The target was the HARP domain of bovine SWI/SNF-related matrix-associated actin-dependent regulator of chromatin subfamily A-like protein 1.

Target sequence: VVGSQQGRCIRNGERFQVKIGYNEALIAVFKSLPSRSYDPATKTWNFSMTDYGPLMKAAQRLPGITLQPLE

Starting antibody Fv, numbered sequentially along each chain: VH: QVQLVQSGAEVKKPGSSVKVSCKASGYTFTSALIHWVRQAPGQGLEWIGVIDPKRGRTAYNQKFKGRATITADKSTSTAYMELSSLRSEDTAVYYCARDDFDEDSGISAIDVWGQGTLVTVSS VL: QIQLTQSPSSLSASVGDRVTITCSASSSAYILYWYQQKPGKAPKAWIYKASTLQSGVPSRFSGSGSGTDYTLTISSLQPEDFATYYCQQDDFGSWTFGGGTKVEIK

Computed backbone of the complex, before any changes:
């Protein structure tokens, strides 16, 4: 199986963050979402839970990306 | 043109504290992060922590948590690193460094370092 | 916390030699960087994203690797390459430096 870039989502209250290595197409998805916020000190993107569904749906369409869903 | 100018050398006694300043010029202070890194004589580089002046967020190397405090004063474009409970092994050159990170990629762009501040801890 | 182990800690080589420095991480790093430091000077960013040279870095330098194992190579050592080289990883904003490799010219 060809390797893919793996990431995961972590929920913090009414927001969640995505931890994944650099990926230009995925960052474009992040920037399209209204609740996006970037934390440069931790190199992470976070979002309101209202963007979780749209984010996961868009990420599924990207080749070579697998995001583990929230537990 | 972008510059980070640090405060001068200090000699401190064990158990005391030191506060090193890092004055930024030539750019918008809140547009970049400031990291603090030290180097003991003849030794390697050791990361202390980082501040995001725009958001007021910090992160620290666990080794220094509880002893190091990194702050920033937006009105003077100056970052500070304070290290308490000094010991002889804290003798080092302390550097600040600008991280002009690329928000589009999330990759650090460390392009300017301060000149370094020697802190000597001795009896 | 991720540990970075550089090897060798020092080396001595002749002008024109090919030099390889390794950096091994205890677990997979997000982004790996290399720095060059000359005595009495602050470090300089040298290579970022494991393999991309900073502006002004001579083409005889290269970086490679992924996951836990990375290398910095100087294809033909020059006298001005005398320096200590550090790898550094950025683990989602938390930095770790390797112990450094001192390169000495015979």
């Amino acid at each position: 199986v060809v390797g893919s870039q793996q990431g995961r989502c972590i929920r913090n209250g009414e927001r969640f963050q995505v931890k994944i290595g650099y990926n230009e197409a995925l960052i474009a998805v992040f920037k399209s979402l209204p609740s996006r916020s970037y934390d440069p000190a931790t190199k992470t993107w976070n979002f309101s839970m209202t963007d979780y569904g749209p984010l996961m749906k868009a990420a599924q369409r990207l080749p070579g990306i697998t995001l583990q869903p929230l537990e | 043109q972008v510059q980070l100018v640090q405060s001068g050398a200090e000699v401190k006694k064990p158990g005391s504290s030191v506060k090193v300043s890092c004055k930024a010029s030539g750019y918008t202070f809140t547009s970049a992060l400031i990291h603090w890194v030290r180097q003991a004589p003849g030794q390697g580089l050791e990361w202390i922590g980082v501040i995001d002046p725009k958001r007021g967020r910090t992160a620290y190397n666990q080794k220094f948590k509880g002893r190091a405090t990194i702050t920033a004063d937006k009105s003077t474009s100056t970052a500070y690193m304070e290290l308490s409970s000094l010991r002889s092994e804290d003798t080092a050159v302390y550097y600040c460094a600008r991280d002009d990170f690329d928000e589009d990629s999330g990759i650090s762009a460390i392009d300017v370092w301060g000149q370094g501040t020697l802190v000597t801890v001795s009896s | 916390q991720i540990q970075l182990t550089q090897s060798p800690s020092s080396l001595s080589a002749s002008v024109g030699d090919r030099v390889t420095i390794t950096c091994s991480a205890s677990s997979s790093a997000y982004i790996l960087y290399w720095y060059q430091q000359k005595p009495g000077k602050a470090p300089k960013a040298w290579i970022y994203k494991a393999s991309t040279l900073q502006s002004g870095v001579p083409s005889r330098f290269s970086g490679s690797g992924s996951g836990t194992d990375y290398t910095l190579t100087i294809s033909s050592l020059q006298p001005e390459d005398f320096a200590t080289y550090y790898c550094q990883q950025d683990d989602f904003g938390s930095w770790t430096f390797g112990g450094g490799t001192k390169v000495e010219i015979k």

All structures and binding effects described here were predicted by a model, and experiments might show otherwise.

## Variant 1: CDR-H3 and CDR-L3

H:Glu103→Ala + L:Gly93→His left computed binding about the same (H: and L: mark the heavy and light chains; target residues have no prefix). The old residues had only grazed the target, and neither replacement held a steady contact. The pose shifted: H:Asp99 lost its salt bridge to Lys43, while H:Gly106 gained a backbone hydrogen bond to that lysine. Such exchanges may have offset one another. The starting design remained the reference, the best design so far.

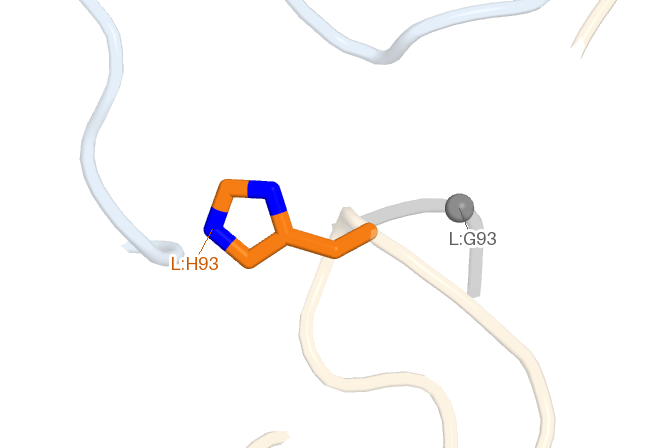
L:Gly93→His, with the old binder laid onto the new pose, the old side chain gray and the new one orange; target residues, blue elsewhere, are too distant to appear. The close-ups each come from a single predicted structure, whose polar contacts are dashed; only those that persist from model to model count as bonds in the text.

## Variant 2: CDR-H2 and CDR-L3

H:Arg55→Val + L:Phe92→Trp gave a poorer predicted binder and was set aside. In the reference, H:Arg55 lay against Pro40, and L:Phe92 against Lys19 and Ile20. The variant could not be placed reliably on the target, so its contacts offered no explanation.

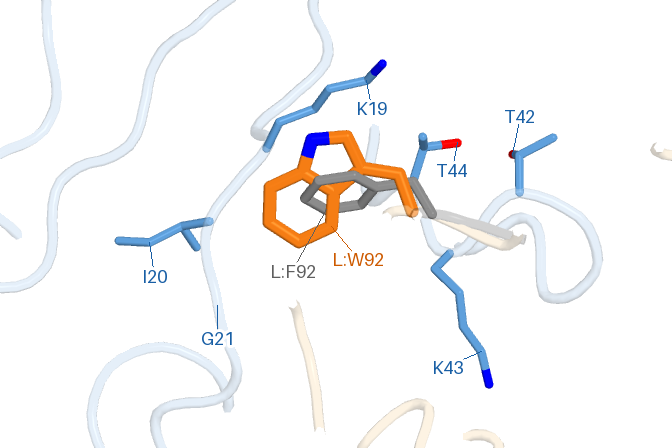
L:Phe92→Trp beside target residues Lys19 to Gly21 and Thr42 to Thr44.

## Variant 3: CDR-H3

With H:Ile107→Asp, computed binding went up sharply, and the variant became the reference. The isoleucine had packed against Tyr22, which the aspartate only brushed. Elsewhere, L:Phe92 gained contact with Lys43, and H:Asp52 no longer sat near the like charge of Asp39, although some packing on Asp39 and Pro40 was lost. The local contact did not explain the gain, which may have come from this wider adjustment and reduced repulsion.

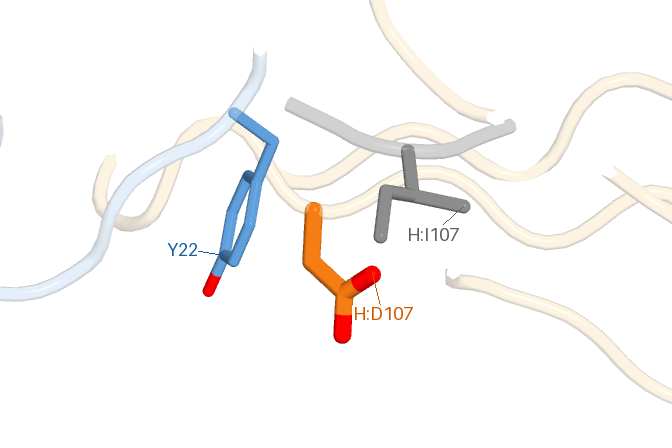
H:Ile107→Asp beside target Tyr22.

## Variant 4: CDR-H3 and CDR-L2

H:Ser105→Tyr + L:Thr52→Asn ranked slightly higher, and both substitutions were carried forward. The tyrosine kept the serine's glancing contacts with Tyr22, Ile27 and Trp45 and just reached Lys31. Neither residue at L:52 engaged the target steadily. The larger ring may have covered a little more surface, but its effect was not isolated.

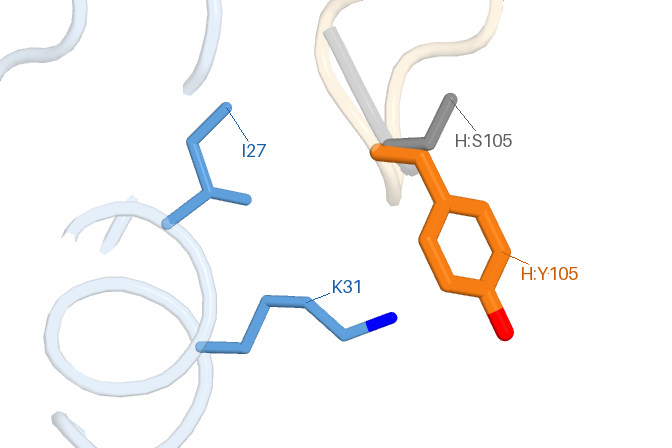
H:Ser105→Tyr with target Ile27 and Lys31.

## Variant 5: CDR-L3

L:Asp90→Asn was predicted to bind far more weakly and was not kept. The asparagine still packed against Lys43 but lacked the aspartate's salt bridge. L:Tyr30 also lost its packing on Gly21 and Tyr22 and its backbone hydrogen bond to Tyr22. Because this lone substitution removed a charge while nearly preserving shape, it suggested that pairing with Lys43 helped hold the light chain in place.

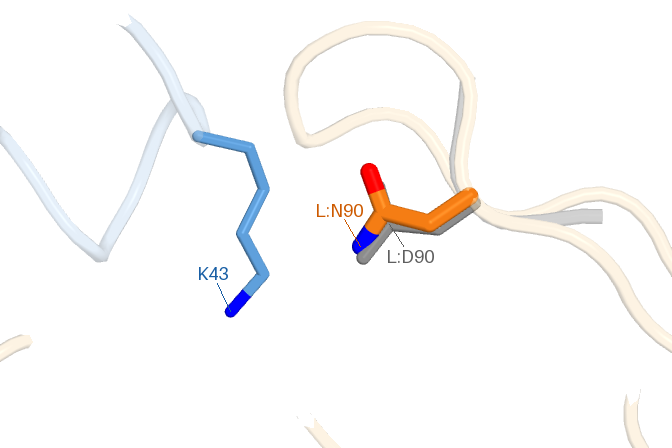
L:Asp90→Asn beside target Lys43.

## Variant 6: CDR-H3

H:Phe101→Ala + H:Glu103→Leu was strongly disfavored by the calculation, leaving the reference unchanged. The alanine retained contact with Pro40, and the leucine packed against Tyr38 and Pro40, where the glutamate had only skimmed the target. However, H:Asp52 returned to the vicinity of Asp39, and L:Phe92 left Lys43. The added hydrophobic contact apparently could not offset these changes or the loss of a ring and a charge.

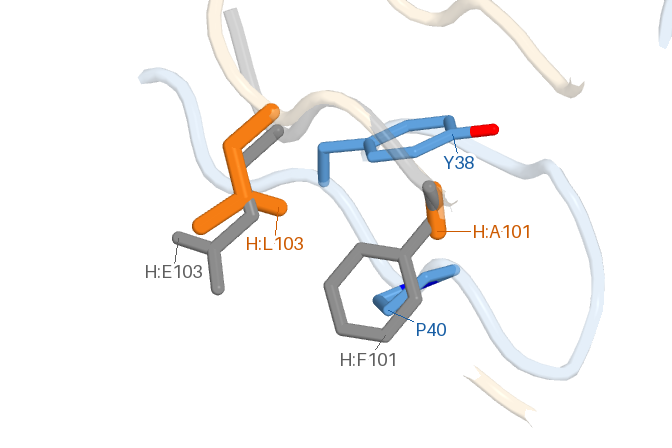
H:Phe101→Ala + H:Glu103→Leu with target Tyr38 and Pro40.

## Variant 7: CDR-H3 and CDR-L3

H:Gly106→Tyr + L:Gly93→Ile ranked far lower and was discarded. H:Gly106 had made a backbone hydrogen bond to Tyr38, while L:Gly93 lay at the edge of Ala41, Thr42 and Lys43. No dependable pose emerged for the variant. Glycine permits close approaches and backbone angles that larger residues resist, so either loop may have been disturbed, although L:93 had accepted histidine in variant 1.

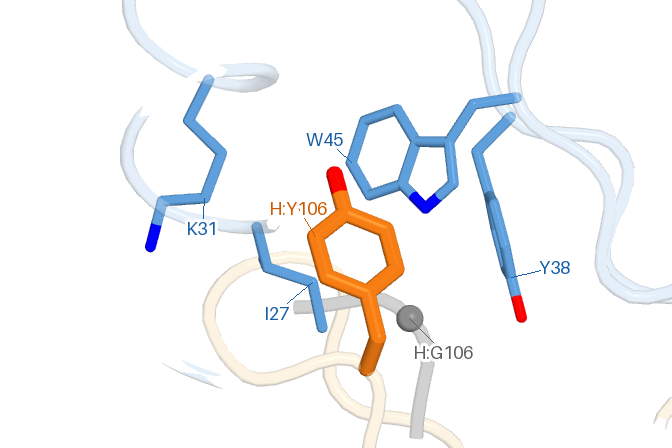
H:Gly106→Tyr with target Ile27, Lys31, Tyr38 and Trp45.

## Variant 8: CDR-H3 and CDR-L1

H:Phe101→Tyr + L:Leu32→Phe was predicted to bind more tightly and became the reference. The tyrosine rested on Pro40 as the phenylalanine had, preserving a commonly favorable pairing of an aromatic ring with proline. Position L:32 had no steady target contact before or after. The contacts did not account for the gain, which could have come from either substitution.

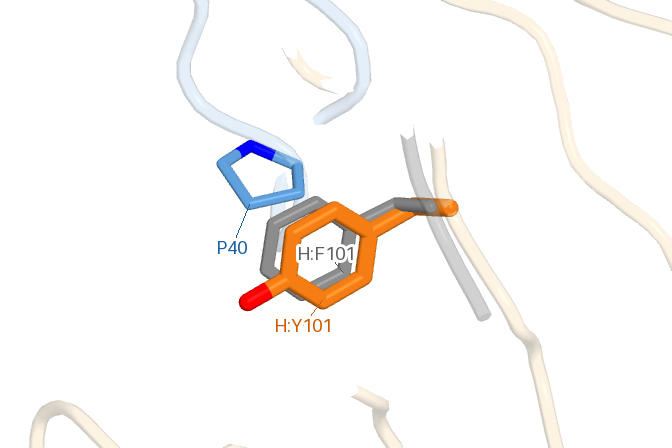
H:Phe101→Tyr beside target Pro40.

## Variant 9: CDR-H3

H:Tyr105→Arg ranked about level with the reference, so the tyrosine stayed. Its ring had by now settled against Lys31, whereas the arginine only brushed Tyr22, Ile27 and Trp45. Neighboring H:Asp104 exchanged its backbone hydrogen bond to Lys31 for salt bridges with Lys31 and Arg36, which may have compensated for the lost packing.

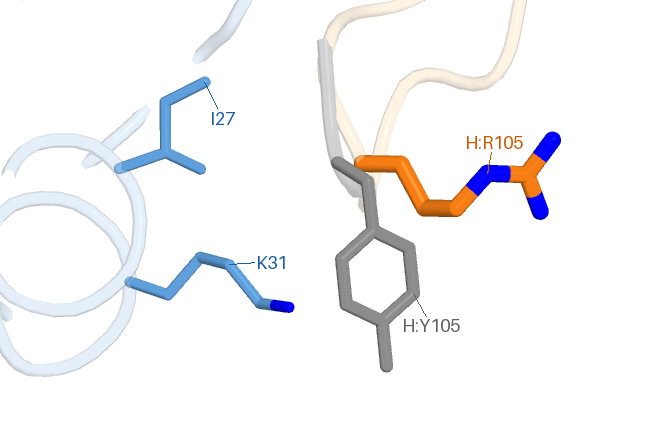
H:Tyr105→Arg with target Ile27 and Lys31.

## Variant 10: CDR-H2

After H:Arg55→Lys, computed binding was essentially unchanged, and the reference was retained. The arginine had lain against Pro40, while the lysine kept the positive charge but made no lasting target contact. That packing therefore appeared to contribute little.

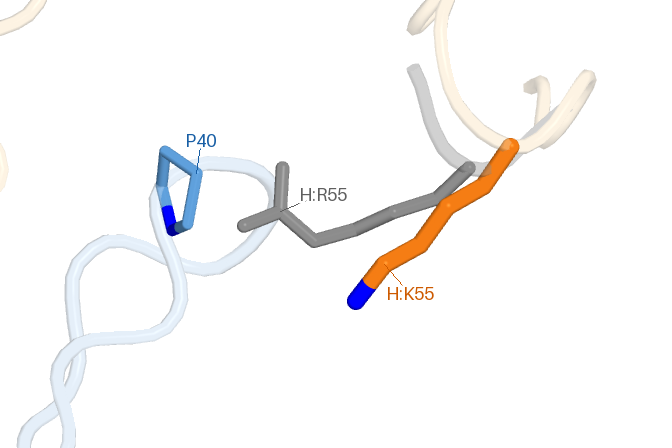
H:Arg55→Lys beside target Pro40.

## Variant 11: CDR-H3 and CDR-L2

H:Asp102→Gln + L:Lys49→Trp produced a much poorer predicted binder and was dropped. The glutamine lost a marginal contact with Tyr38. The tryptophan packed against Gly21 as well as the lysine's partner Tyr22, but L:Tyr30 lost its packing on both and its backbone hydrogen bond. The bulky indole may have displaced L:Tyr30, though the heavy-chain substitution could also have contributed.

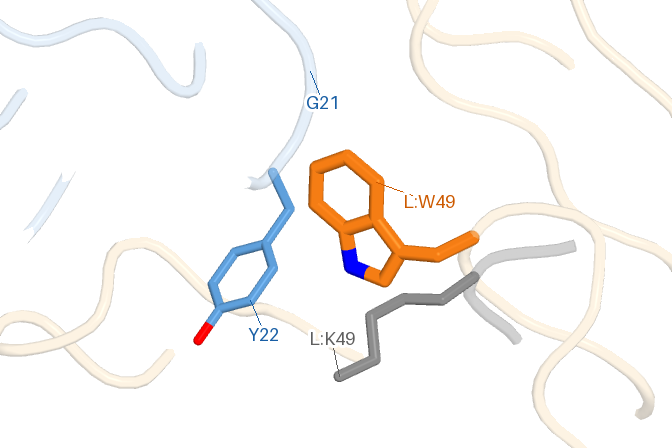
L:Lys49→Trp with target Gly21 and Tyr22, the old binder laid onto the new pose.

## Variant 12: CDR-H3 and CDR-L3

Computed binding went down steeply with H:Asp104→Glu + L:Phe92→Asn, and neither was kept. The glutamate formed a salt bridge with Lys31 in place of a backbone hydrogen bond. The phenylalanine had spanned Lys19, Ile20 and Lys43, but the asparagine packed only against Lys19. A small amide was probably a poor match for the isoleucine and the lysines' aliphatic stems, although its effect was not tested alone.

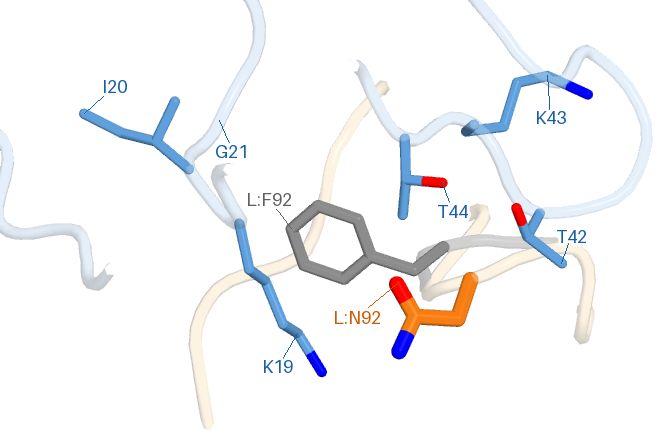
L:Phe92→Asn among target residues including Lys19, Ile20 and Lys43.

## Variant 13: CDR-H2 and CDR-L3

The calculation strongly disfavored H:Arg55→Val + L:Asp90→Trp, and the reference stood. The original residues had contacted Pro40 and Lys43, respectively, and the variant's pose was too uncertain to interpret. Tryptophan cannot form the salt bridge to Lys43, a plausible cause given variant 5. However, both variants containing H:Val55 lacked a reliable pose, so the valine could not be cleared.

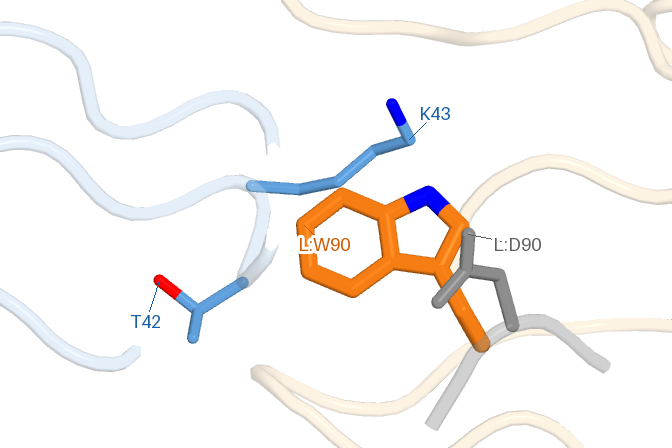
L:Asp90→Trp with target Thr42 and Lys43.

## Variant 14: CDR-H3 and CDR-L3

H:Asp99→Glu + L:Phe92→Asn was predicted to bind much more weakly and was rejected. The glutamate preserved the salt bridge to Lys43, but the asparagine made only faint contacts in place of the ring's packing. L:Tyr30 also left Gly21, and L:Ile31 left Tyr22. This second loss with L:Asn92 strengthened the case for phenylalanine, without excluding a cost from the longer acid at H:99.

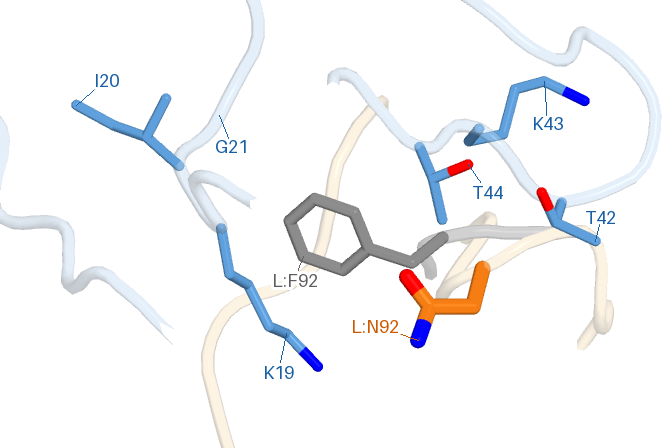
L:Phe92→Asn beside target residues Lys19 to Gly21 and Thr42 to Thr44.

## Variant 15: CDR-H1 and CDR-L3

H:Leu33→Val + L:Asp90→Ser ranked far lower and was not adopted. The valine packed against Pro40, which the leucine had only grazed. The serine remained against Lys43 without a salt bridge, and L:Phe92 lost contact with that lysine. As in variant 5, a neutral polar group seemed unable to replace the carboxylate, though here the valine's share was unknown.

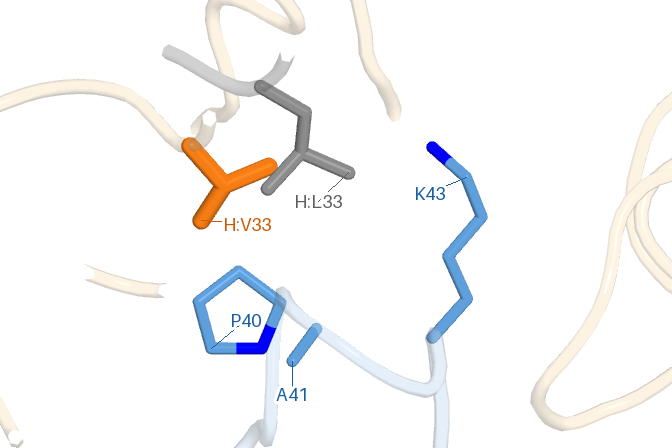
H:Leu33→Val with target Pro40, Ala41 and Lys43.

## Variant 16: CDR-H3 and CDR-L1

With H:Asp104→Tyr + L:Ala29→His, computed binding went down, so the reference was kept. The tyrosine packed against Lys31 instead of making the aspartate's backbone hydrogen bond, while the histidine, like the alanine, scarcely reached Gly21. Losing that bond, or an acid near Lys31 and Arg36, may have been costly, but the two substitutions were not separated.

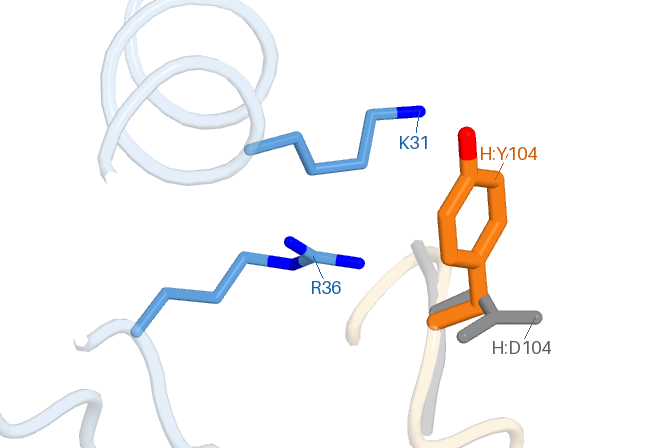
H:Asp104→Tyr with target Lys31 and Arg36.

## Variant 17: CDR-L1 and CDR-L3

L:Tyr30→His + L:Gly93→His was a far poorer predicted binder and was not carried forward. The tyrosine had packed against Gly21, Tyr22 and Lys43 and shared a backbone hydrogen bond with Tyr22; its replacement kept only the packing on Tyr22. L:His93 remained peripheral. The pose shifted, breaking the salt bridges from H:Arg57 to Asp39 and from H:Asp99 to Lys43. Since L:His93 had accompanied a shift without penalty in variant 1, loss of the tyrosine seemed the likelier cause.

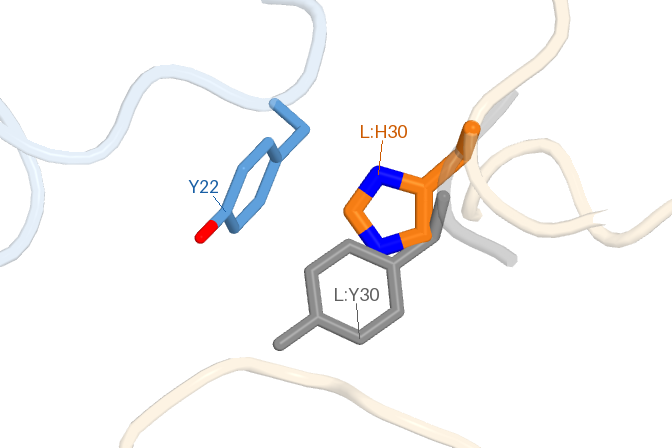
L:Tyr30→His beside target Tyr22, the old binder laid onto the new pose.

## The final design and the target's preferences

The best design was variant 8, which ranked far higher than the starting antibody and had a confidently predicted interface. It carried H:Phe101→Tyr + H:Ser105→Tyr + H:Ile107→Asp + L:Leu32→Phe + L:Thr52→Asn.

Final sequence: VH: QVQLVQSGAEVKKPGSSVKVSCKASGYTFTSALIHWVRQAPGQGLEWIGVIDPKRGRTAYNQKFKGRATITADKSTSTAYMELSSLRSEDTAVYYCARDDYDEDYGDSAIDVWGQGTLVTVSS VL: QIQLTQSPSSLSASVGDRVTITCSASSSAYIFYWYQQKPGKAPKAWIYKASNLQSGVPSRFSGSGSGTDYTLTISSLQPEDFATYYCQQDDFGSWTFGGGTKVEIK

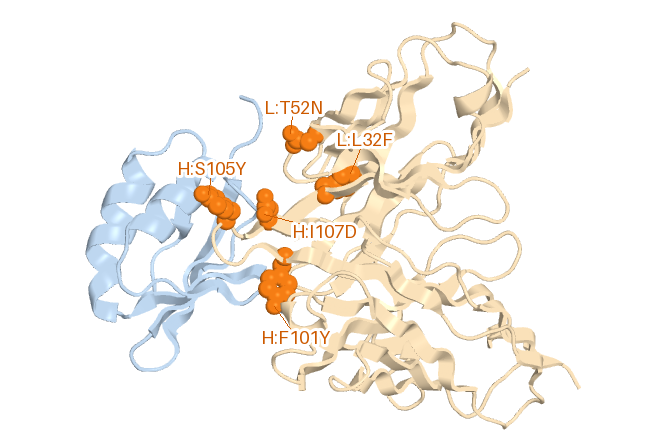
The whole final complex, with the target pale blue, the binder pale orange and side chains that differ from the start as orange spheres.

The predictions favored a binder that met Lys43 with two short acids, L:Asp90 and H:Asp99, the evidence being most direct for L:Asp90. Around them they favored aromatic side chains: L:Phe92 across Lys19, Ile20 and Lys43, L:Tyr30 along Gly21 and Tyr22, and H:Tyr101 on Pro40. Support for these rings came from paired substitutions and was less certain.

Beside Tyr22, which L:Ile31 and L:Lys49 also contacted, aspartate was strongly preferred to isoleucine at H:107. The favored interface also kept the backbone hydrogen bonds from H:Asp104 to Lys31 and from H:Gly106 to Tyr38, and the salt bridge from H:Arg57 to Asp39. There was latitude for tyrosine or arginine at H:105, and for arginine or lysine at H:55.

The calculations argued against neutralizing L:Asp90 and, more tentatively, against shrinking the rings at L:30, L:92 and H:101 or placing bulky aromatics at L:49, H:104 and H:106. New packing did not improve predicted binding in variants that also disrupted the contacts around Lys43 or the hold of L:Tyr30 on Tyr22.